User: The target is a DUF5615 domain-containing protein.

Target sequence: MSDPVCFYLDEHIPSAVAEGLCNRGVEVVMLSEAEMLGARDEEHLDFARRKGYVVVSHDDDFLRLMAEGHSHSGLVYVPRERSIGEMIRGLRRLADVFVGEGTTGRVEFL

Starting minibinder: PSAKEIARELGRRVAEEAKRLGLDVEYEVYENVTRVGVYKRGKMIMSVYFVASGDRVYIVLQLFPIN

Folding the sequences together gives this model.
């Protein structure tokens, strides 16, 4: 019953993170690949929810939307101080954790 | 106090009280977000974010089994 996790990286996450995750067998969608450039945070969250994607972002607006009760398939909140390597390693680890546990409504701090 | 100041103070107080209860605590302060992670015997039992946005403080709270 466990599906592979897919991370949805917003436009502020460097593309090198996506490349590093893909090289390690983790499914990733960039904002440009989903053709969501210019969409509001609510639209990104809703898109990710419909697809079962886990949002990965520096943007505290996603935390606010979740506090307001918006449904979601998961969020990884990443402080801006995290390096590309830290993000790749952390997200790779979380992908393994998520396979058996599911992601709905889950908020992780990277 | 501003929303940022309130968010930080709330997070600080949660962290301090969790420590007084003998729990392990992660406490992170960023510009608009203060996060507290609380652990019992190495397992997270609570994660809370205090998010300052405009003139409000929003709370995202996750609770986990304590056993």
């Amino acid at each position: 019953m466990s599906d592979p996790v897919c991370f949805y990286l917003d436009e502020h996450i460097p593309s090198a993170v996506a490349e590093g995750l893909c090289n390690r067998g983790v499914e990733v969608v960039m904002l440009s690949e989903a053709e969501m450039l210019g969409a509001r945070d609510e639209e990104h969250l809703d898109f990710a929810r419909r697809k079962g994607y886990v949002v990965v972002s520096h943007d505290d607006d996603f935390l606010r939307l979740m506090a307001e009760g918006h449904s979601h398939s998961g969020l990884v909140y990443v402080p801006r101080e995290r390096s590309i390597g830290e993000m790749i390693r952390g997200l790779r680890r979380l992908a393994d954790v998520f396979v058996g546990e599911g992601t709905t409504g889950r908020v992780e701090f990277l | 106090p501003s929303a940022k100041e309130i968010a930080r103070e709330l997070g600080r107080r949660v962290a301090e009280e969790a420590k007084r209860l003998g729990l392990d605590v992660e406490y992170e302060v960023y510009e608009n977000v203060t996060r507290v992670g609380v652990y019992k015997r190495g397992k997270m039992i609570m994660s809370v974010y205090f998010v300052a946005s405009g003139d409000r403080v929003y709370i995202v709270l996750q609770l986990f089994p304590i056993n």

Model: All structures and binding effects here are computed predictions, not experimental measurements.

User: The first mutant combines Y30H and S53K. Binder Y30 rests on target P79 and F109, and binder S53 on target R64. What happens?

Model: Predicted affinity increases greatly, and this becomes the baseline. H30 keeps the tyrosine's contacts and hydrogen-bonds to target Y77 and E81, while K53 forms salt bridges with target D60 and D61. A positive charge beside that acidic pair plausibly helps, though neither mutation is tested alone.

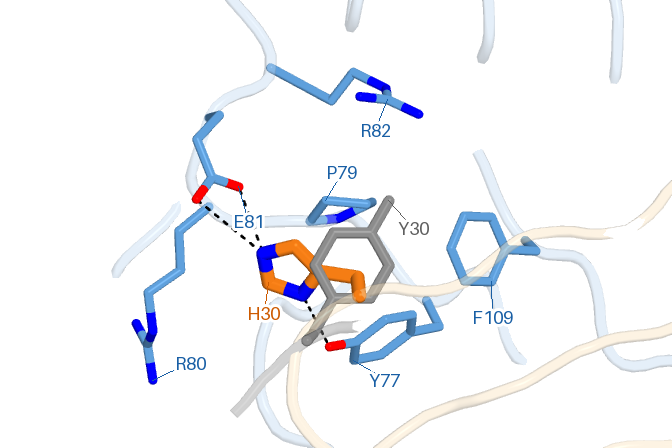
Y30H, with the old side chain gray and the new one orange, beside target residues in blue, including Y77, P79, E81 and F109. Throughout, dashed lines are the polar contacts of just the one model drawn; the text follows the consensus of the predictions, so the two can differ.

User: What about V33I with K53E? Binder V33 touches target D60, L63, Y77 and F109, and K53 holds those salt bridges.

Model: This mutant is a far poorer predicted binder, so the baseline stays. No reliable bound arrangement emerges, leaving no contacts to read. Glutamate would probably repel the target's aspartates, but the larger isoleucine may also contribute.

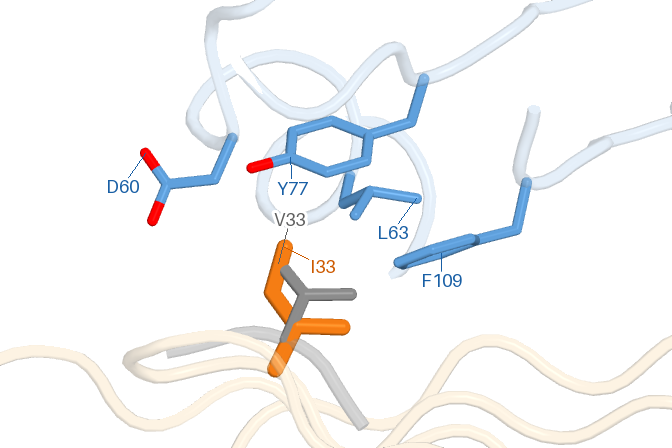
V33I with target D60, L63, Y77 and F109.

User: And Y49I? On the binder's third strand, Y49 contacts target L63, V107 and F109, hydrogen-bonding to the backbone of the latter two.

Model: It comes out ahead in the prediction and is carried forward. I49 retains target L63 and F109 without the hydrogen bonds, and binder E28 gains a salt bridge to target R82. A compact hydrophobic side chain seems sufficient here, though the contacts don't clearly explain the gain.

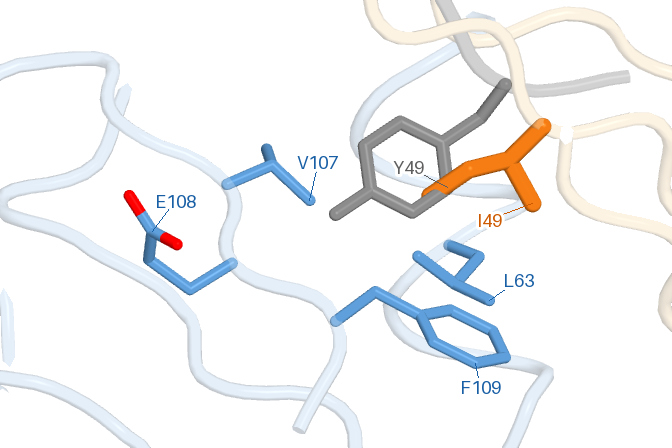
Y49I with target L63, V107, E108 and F109.

User: How do R35A and K53Y fare together? Binder R35 lies against target F109, while K53 pairs with target D60 and D61.

Model: They are expected to reduce affinity sharply, and neither is kept. A35 still touches target F109 and Y53 hydrogen-bonds to target D61, but the lysine's salt bridges vanish. Losing that charge pairing is a likely cost, which can't be separated from shrinking residue 35.

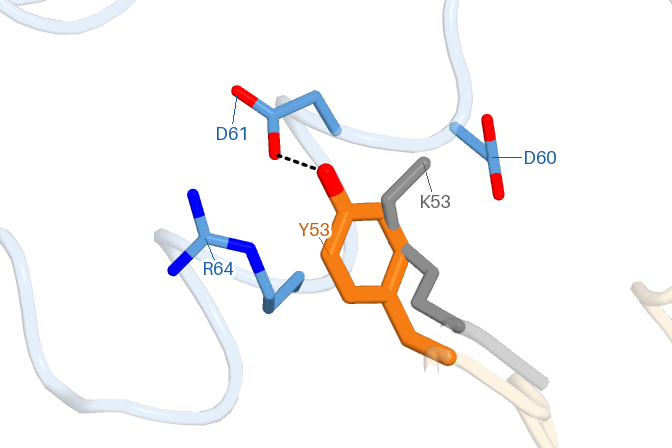
K53Y with target D60, D61 and R64.

User: What if binder R35, on the second strand against target F109, undergoes R35Y alone?

Model: The mutant is superior by the score and becomes the baseline. Y35 also meets target F109, and an aromatic ring may suit that nonpolar neighbor better than a flexible, charged arginine does.

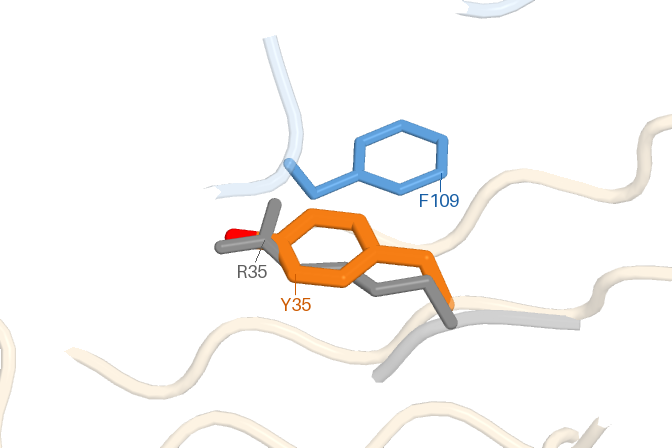
R35Y with target F109.

User: Next is Y58D. On the binder's fourth strand, Y58 lies across the target's helical residues R64, A67 and E68.

Model: Predicted affinity decreases steeply, so Y58 stays. D58 reaches only target A67, and binder K53 loses its salt bridge to target D60. Aspartate is probably too short and polar to cover the helix as the ring does.

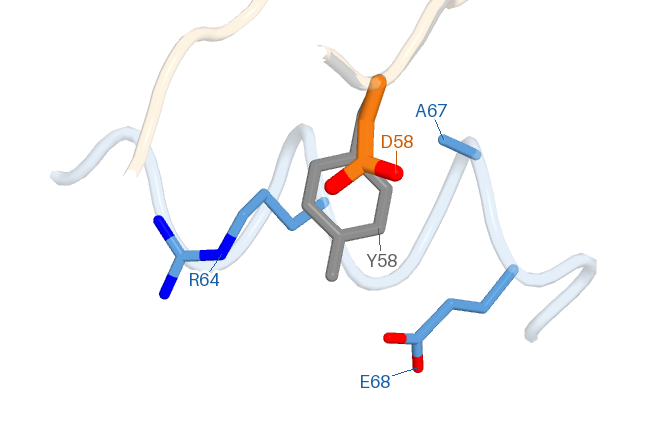
Y58D with target R64, A67 and E68.

User: What does N32R do? This binder loop residue only grazes target D60.

Model: The prediction is essentially unchanged, as is the baseline. R32 forms a salt bridge with target D60, but binder H30 loses some packing. The new pairing may add little because binder K53 already engages that aspartate.

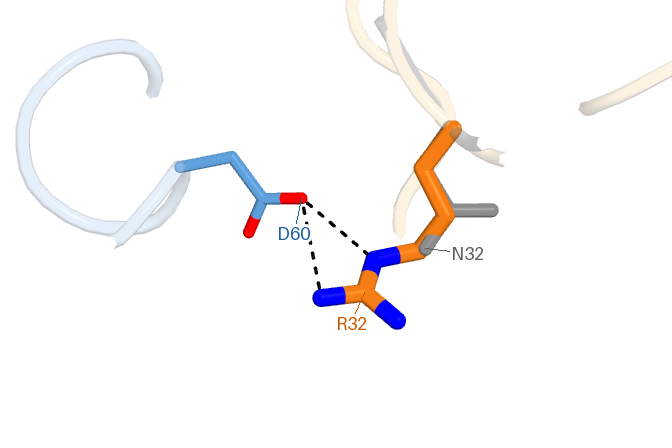
N32R with target D60.

User: And Y35F, where the binder's tyrosine leans on target F109?

Model: It comes out level in the prediction and isn't adopted. F35 keeps the same contact, suggesting that the ring matters and the hydroxyl is dispensable.

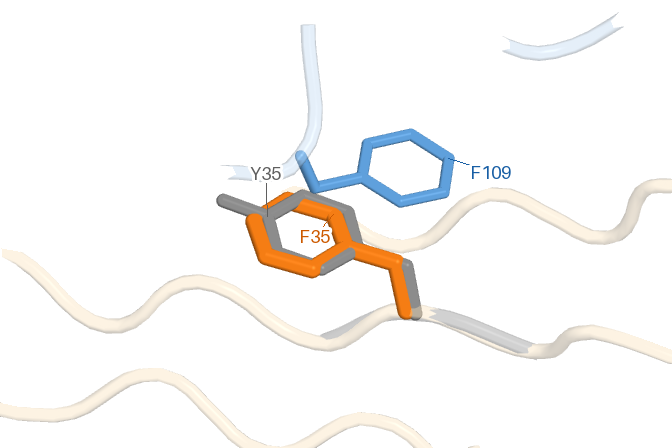
Y35F with target F109.

User: How about I49L with F64I? Binder I49 touches target L63 and F109, while binder F64 just brushes target R106.

Model: The pair is inferior by the score and is dropped. L49 keeps both partners, while I64 makes no consistent target contact. Either leucine's different branching or the missing ring could be responsible; the contacts don't settle it.

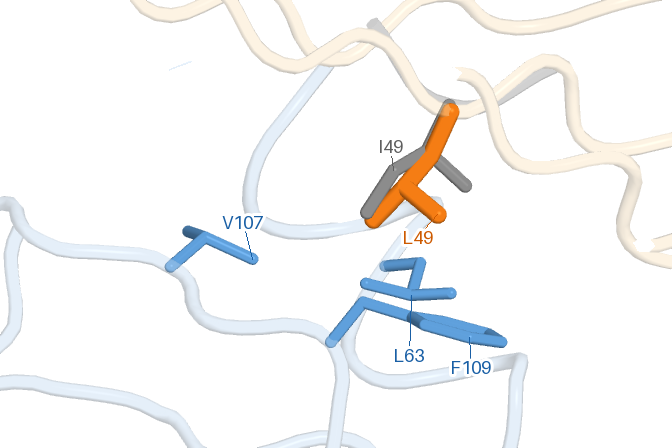
I49L with target L63, V107 and F109.

User: What about I59V? Binder I59 has only marginal contact with target A67.

Model: Predicted affinity holds steady, and I59 remains. Valine is just as peripheral, so the missing methyl group probably matters little to the interface.

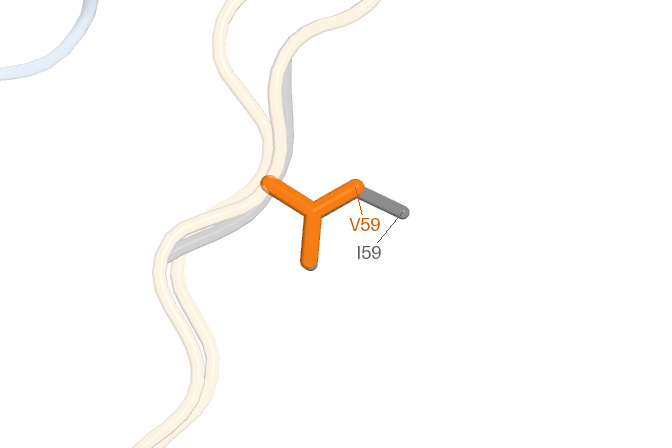
I59V, with no target residue near enough to draw.

User: Now E28K with Y35W. Binder E28 forms the salt bridge to target R82, and both old residues touch target F109.

Model: This mutant comes out far behind in the prediction and is set aside. Both new residues contact target F109, and K28 hydrogen-bonds to its backbone, but the salt bridge is gone. Binder I49 and V60 also lose target F109 and V107, respectively. Charge reversal near an arginine, tryptophan's bulk, or both could be to blame.

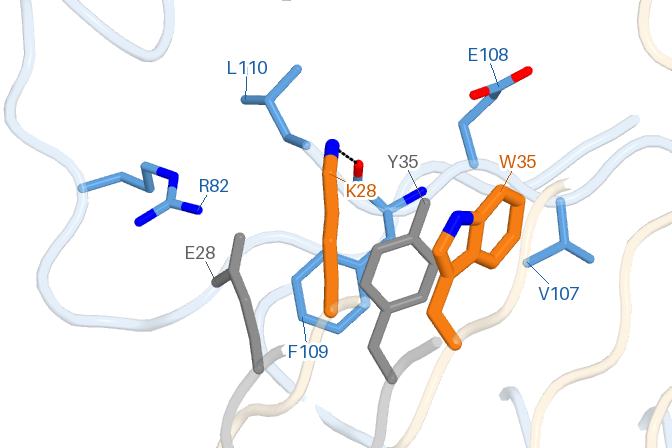
E28K and Y35W with target residues including R82, V107 and F109.

User: And V51I? Binder V51 sits on the third strand against target D60 and L63.

Model: No real change in affinity is expected, and V51 stays. I51 touches the same residues, so there seems to be room for another methyl group but no reward for it.

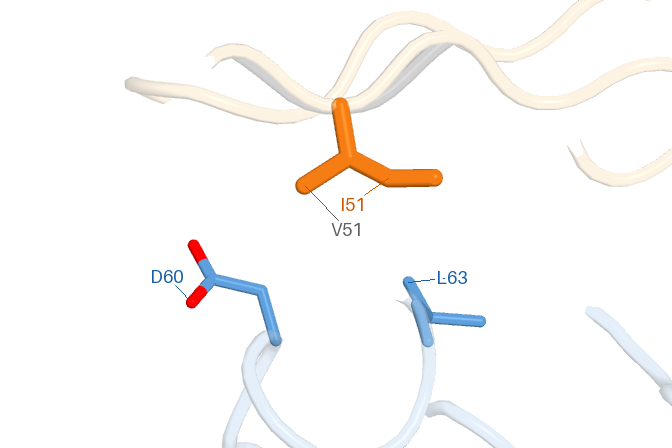
V51I with target D60 and L63.

User: What happens with V60I and F64V? Binder V60 contacts target A67 and V107, and F64 skims target R106.

Model: They make a poorer predicted binder, so the baseline stands. I60 adds contact with target L63, while V64 has no lasting partner. Both mutants that replace F64 fall behind, hinting that its ring is useful, but each carries another mutation.

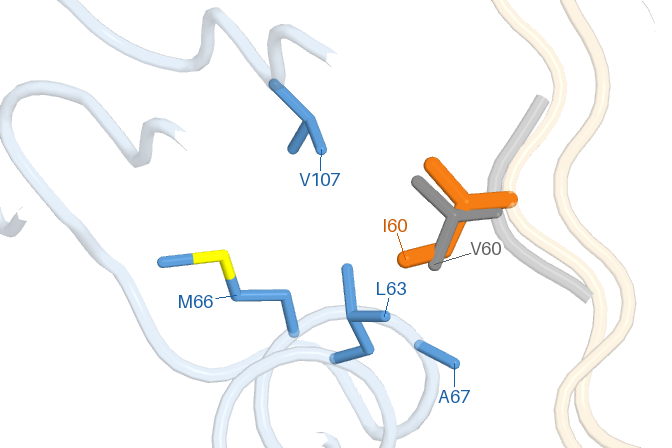
V60I with target L63, M66, A67 and V107.

User: How does N32S fare, back at the binder asparagine that lightly touches target D60?

Model: It ties with the baseline by the score and isn't kept. S32 hydrogen-bonds to target D60. As with arginine, a polar contact from this loop may only repay the cost of displacing water.

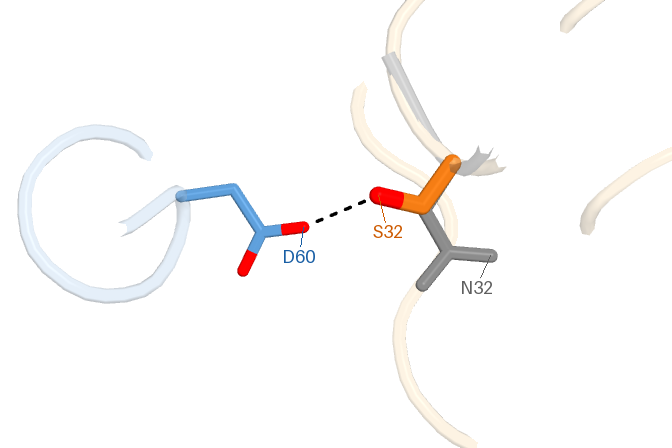
N32S with target D60.

User: And H30L? On the binder's first strand, H30 touches target P79, E81 and F109, with a hydrogen bond to E81.

Model: Predicted affinity is about the same, so H30 stays. L30 gives up the hydrogen bond and nestles against target Y77, P79 and F109. Nonpolar packing apparently compensates.

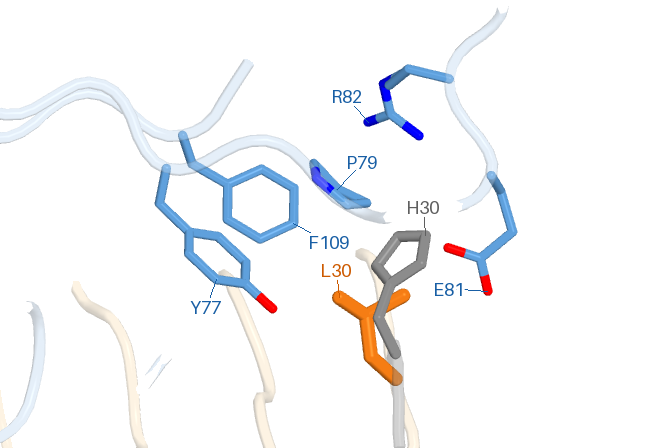
H30L with target Y77, P79, E81, R82 and F109.

User: What about Y58E, replacing the binder ring that spans target R64, A67 and E68?

Model: It is expected to reduce affinity greatly and is discarded. E58 still touches target R64 but sits near the like charge of target E68, and binder K53 again loses its bridge to target D60. Both acidic replacements probably suffer from lost helix coverage, with repulsion an added cost here.

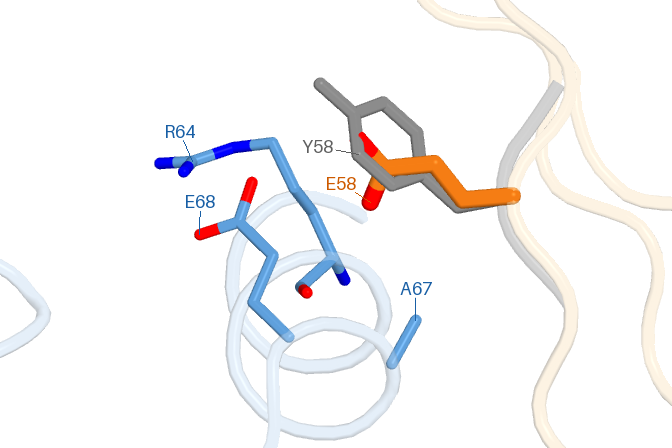
Y58E with target R64, A67 and E68.

User: And A7M with I49Y? A7, in the binder's helix, has no regular target contact, while I49 meets target L63 and F109.

Model: The prediction puts this mutant about even with the baseline, which is retained. M7 stays off the interface, and Y49 regains target V107 and a hydrogen bond to the target's F109 backbone. Isoleucine's earlier advantage may therefore depend on its surroundings, since binder residues 7 and 35 now differ.

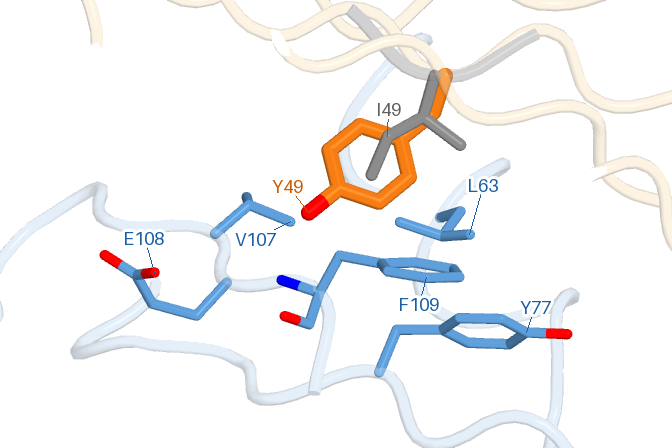
I49Y with target L63, Y77, V107, E108 and F109.

User: Which design is best overall?

Model: The one carrying Y30H, R35Y, Y49I and S53K. It is a far better predicted binder than the start, with a confidently modelled interface.

Its sequence: PSAKEIARELGRRVAEEAKRLGLDVEYEVHENVTYVGVYKRGKMIMSVIFVAKGDRVYIVLQLFPIN

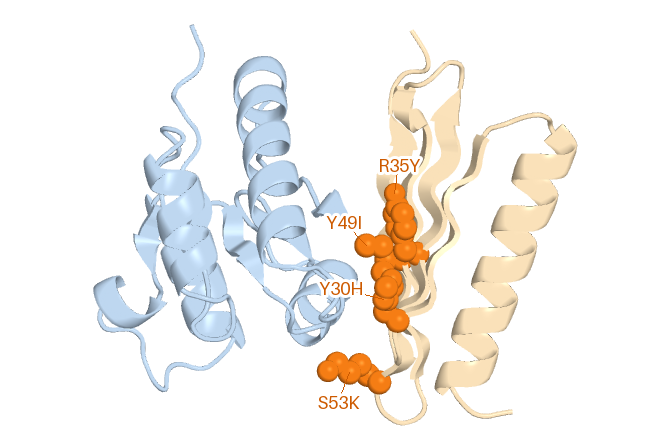
The whole final complex, with the target pale blue, the binder pale orange and side chains that differ from the start as orange spheres.

User: So what does this target want from a binder?

Model: The predictions favor a sheet that covers the target's nonpolar L63, V107 and F109, flanked by complementary charges. Binder V33, I49, V51 and V60 supply compact hydrophobic side chains, and tyrosine or phenylalanine at 35 meets target F109. Binder Y58 covers the target helix around A67. Binder Q62 hydrogen-bonds to the target's V107 backbone, though no mutant tests it.

For charge, they favor lysine at 53 facing target D60 and D61, and probably glutamate at 28 facing target R82, although that evidence comes from paired mutations. Binder position 30 accepts histidine or leucine, 51 and 59 accept valine or isoleucine, and extra polar contacts from 32 bring no predicted gain.

The clearest thing to avoid is an acidic residue at binder position 58. With less certainty about the individual causes, the predictions also disfavor removing the positive charge at 53, combining lysine at 28 with tryptophan at 35, and replacing binder F64 with a smaller branched side chain.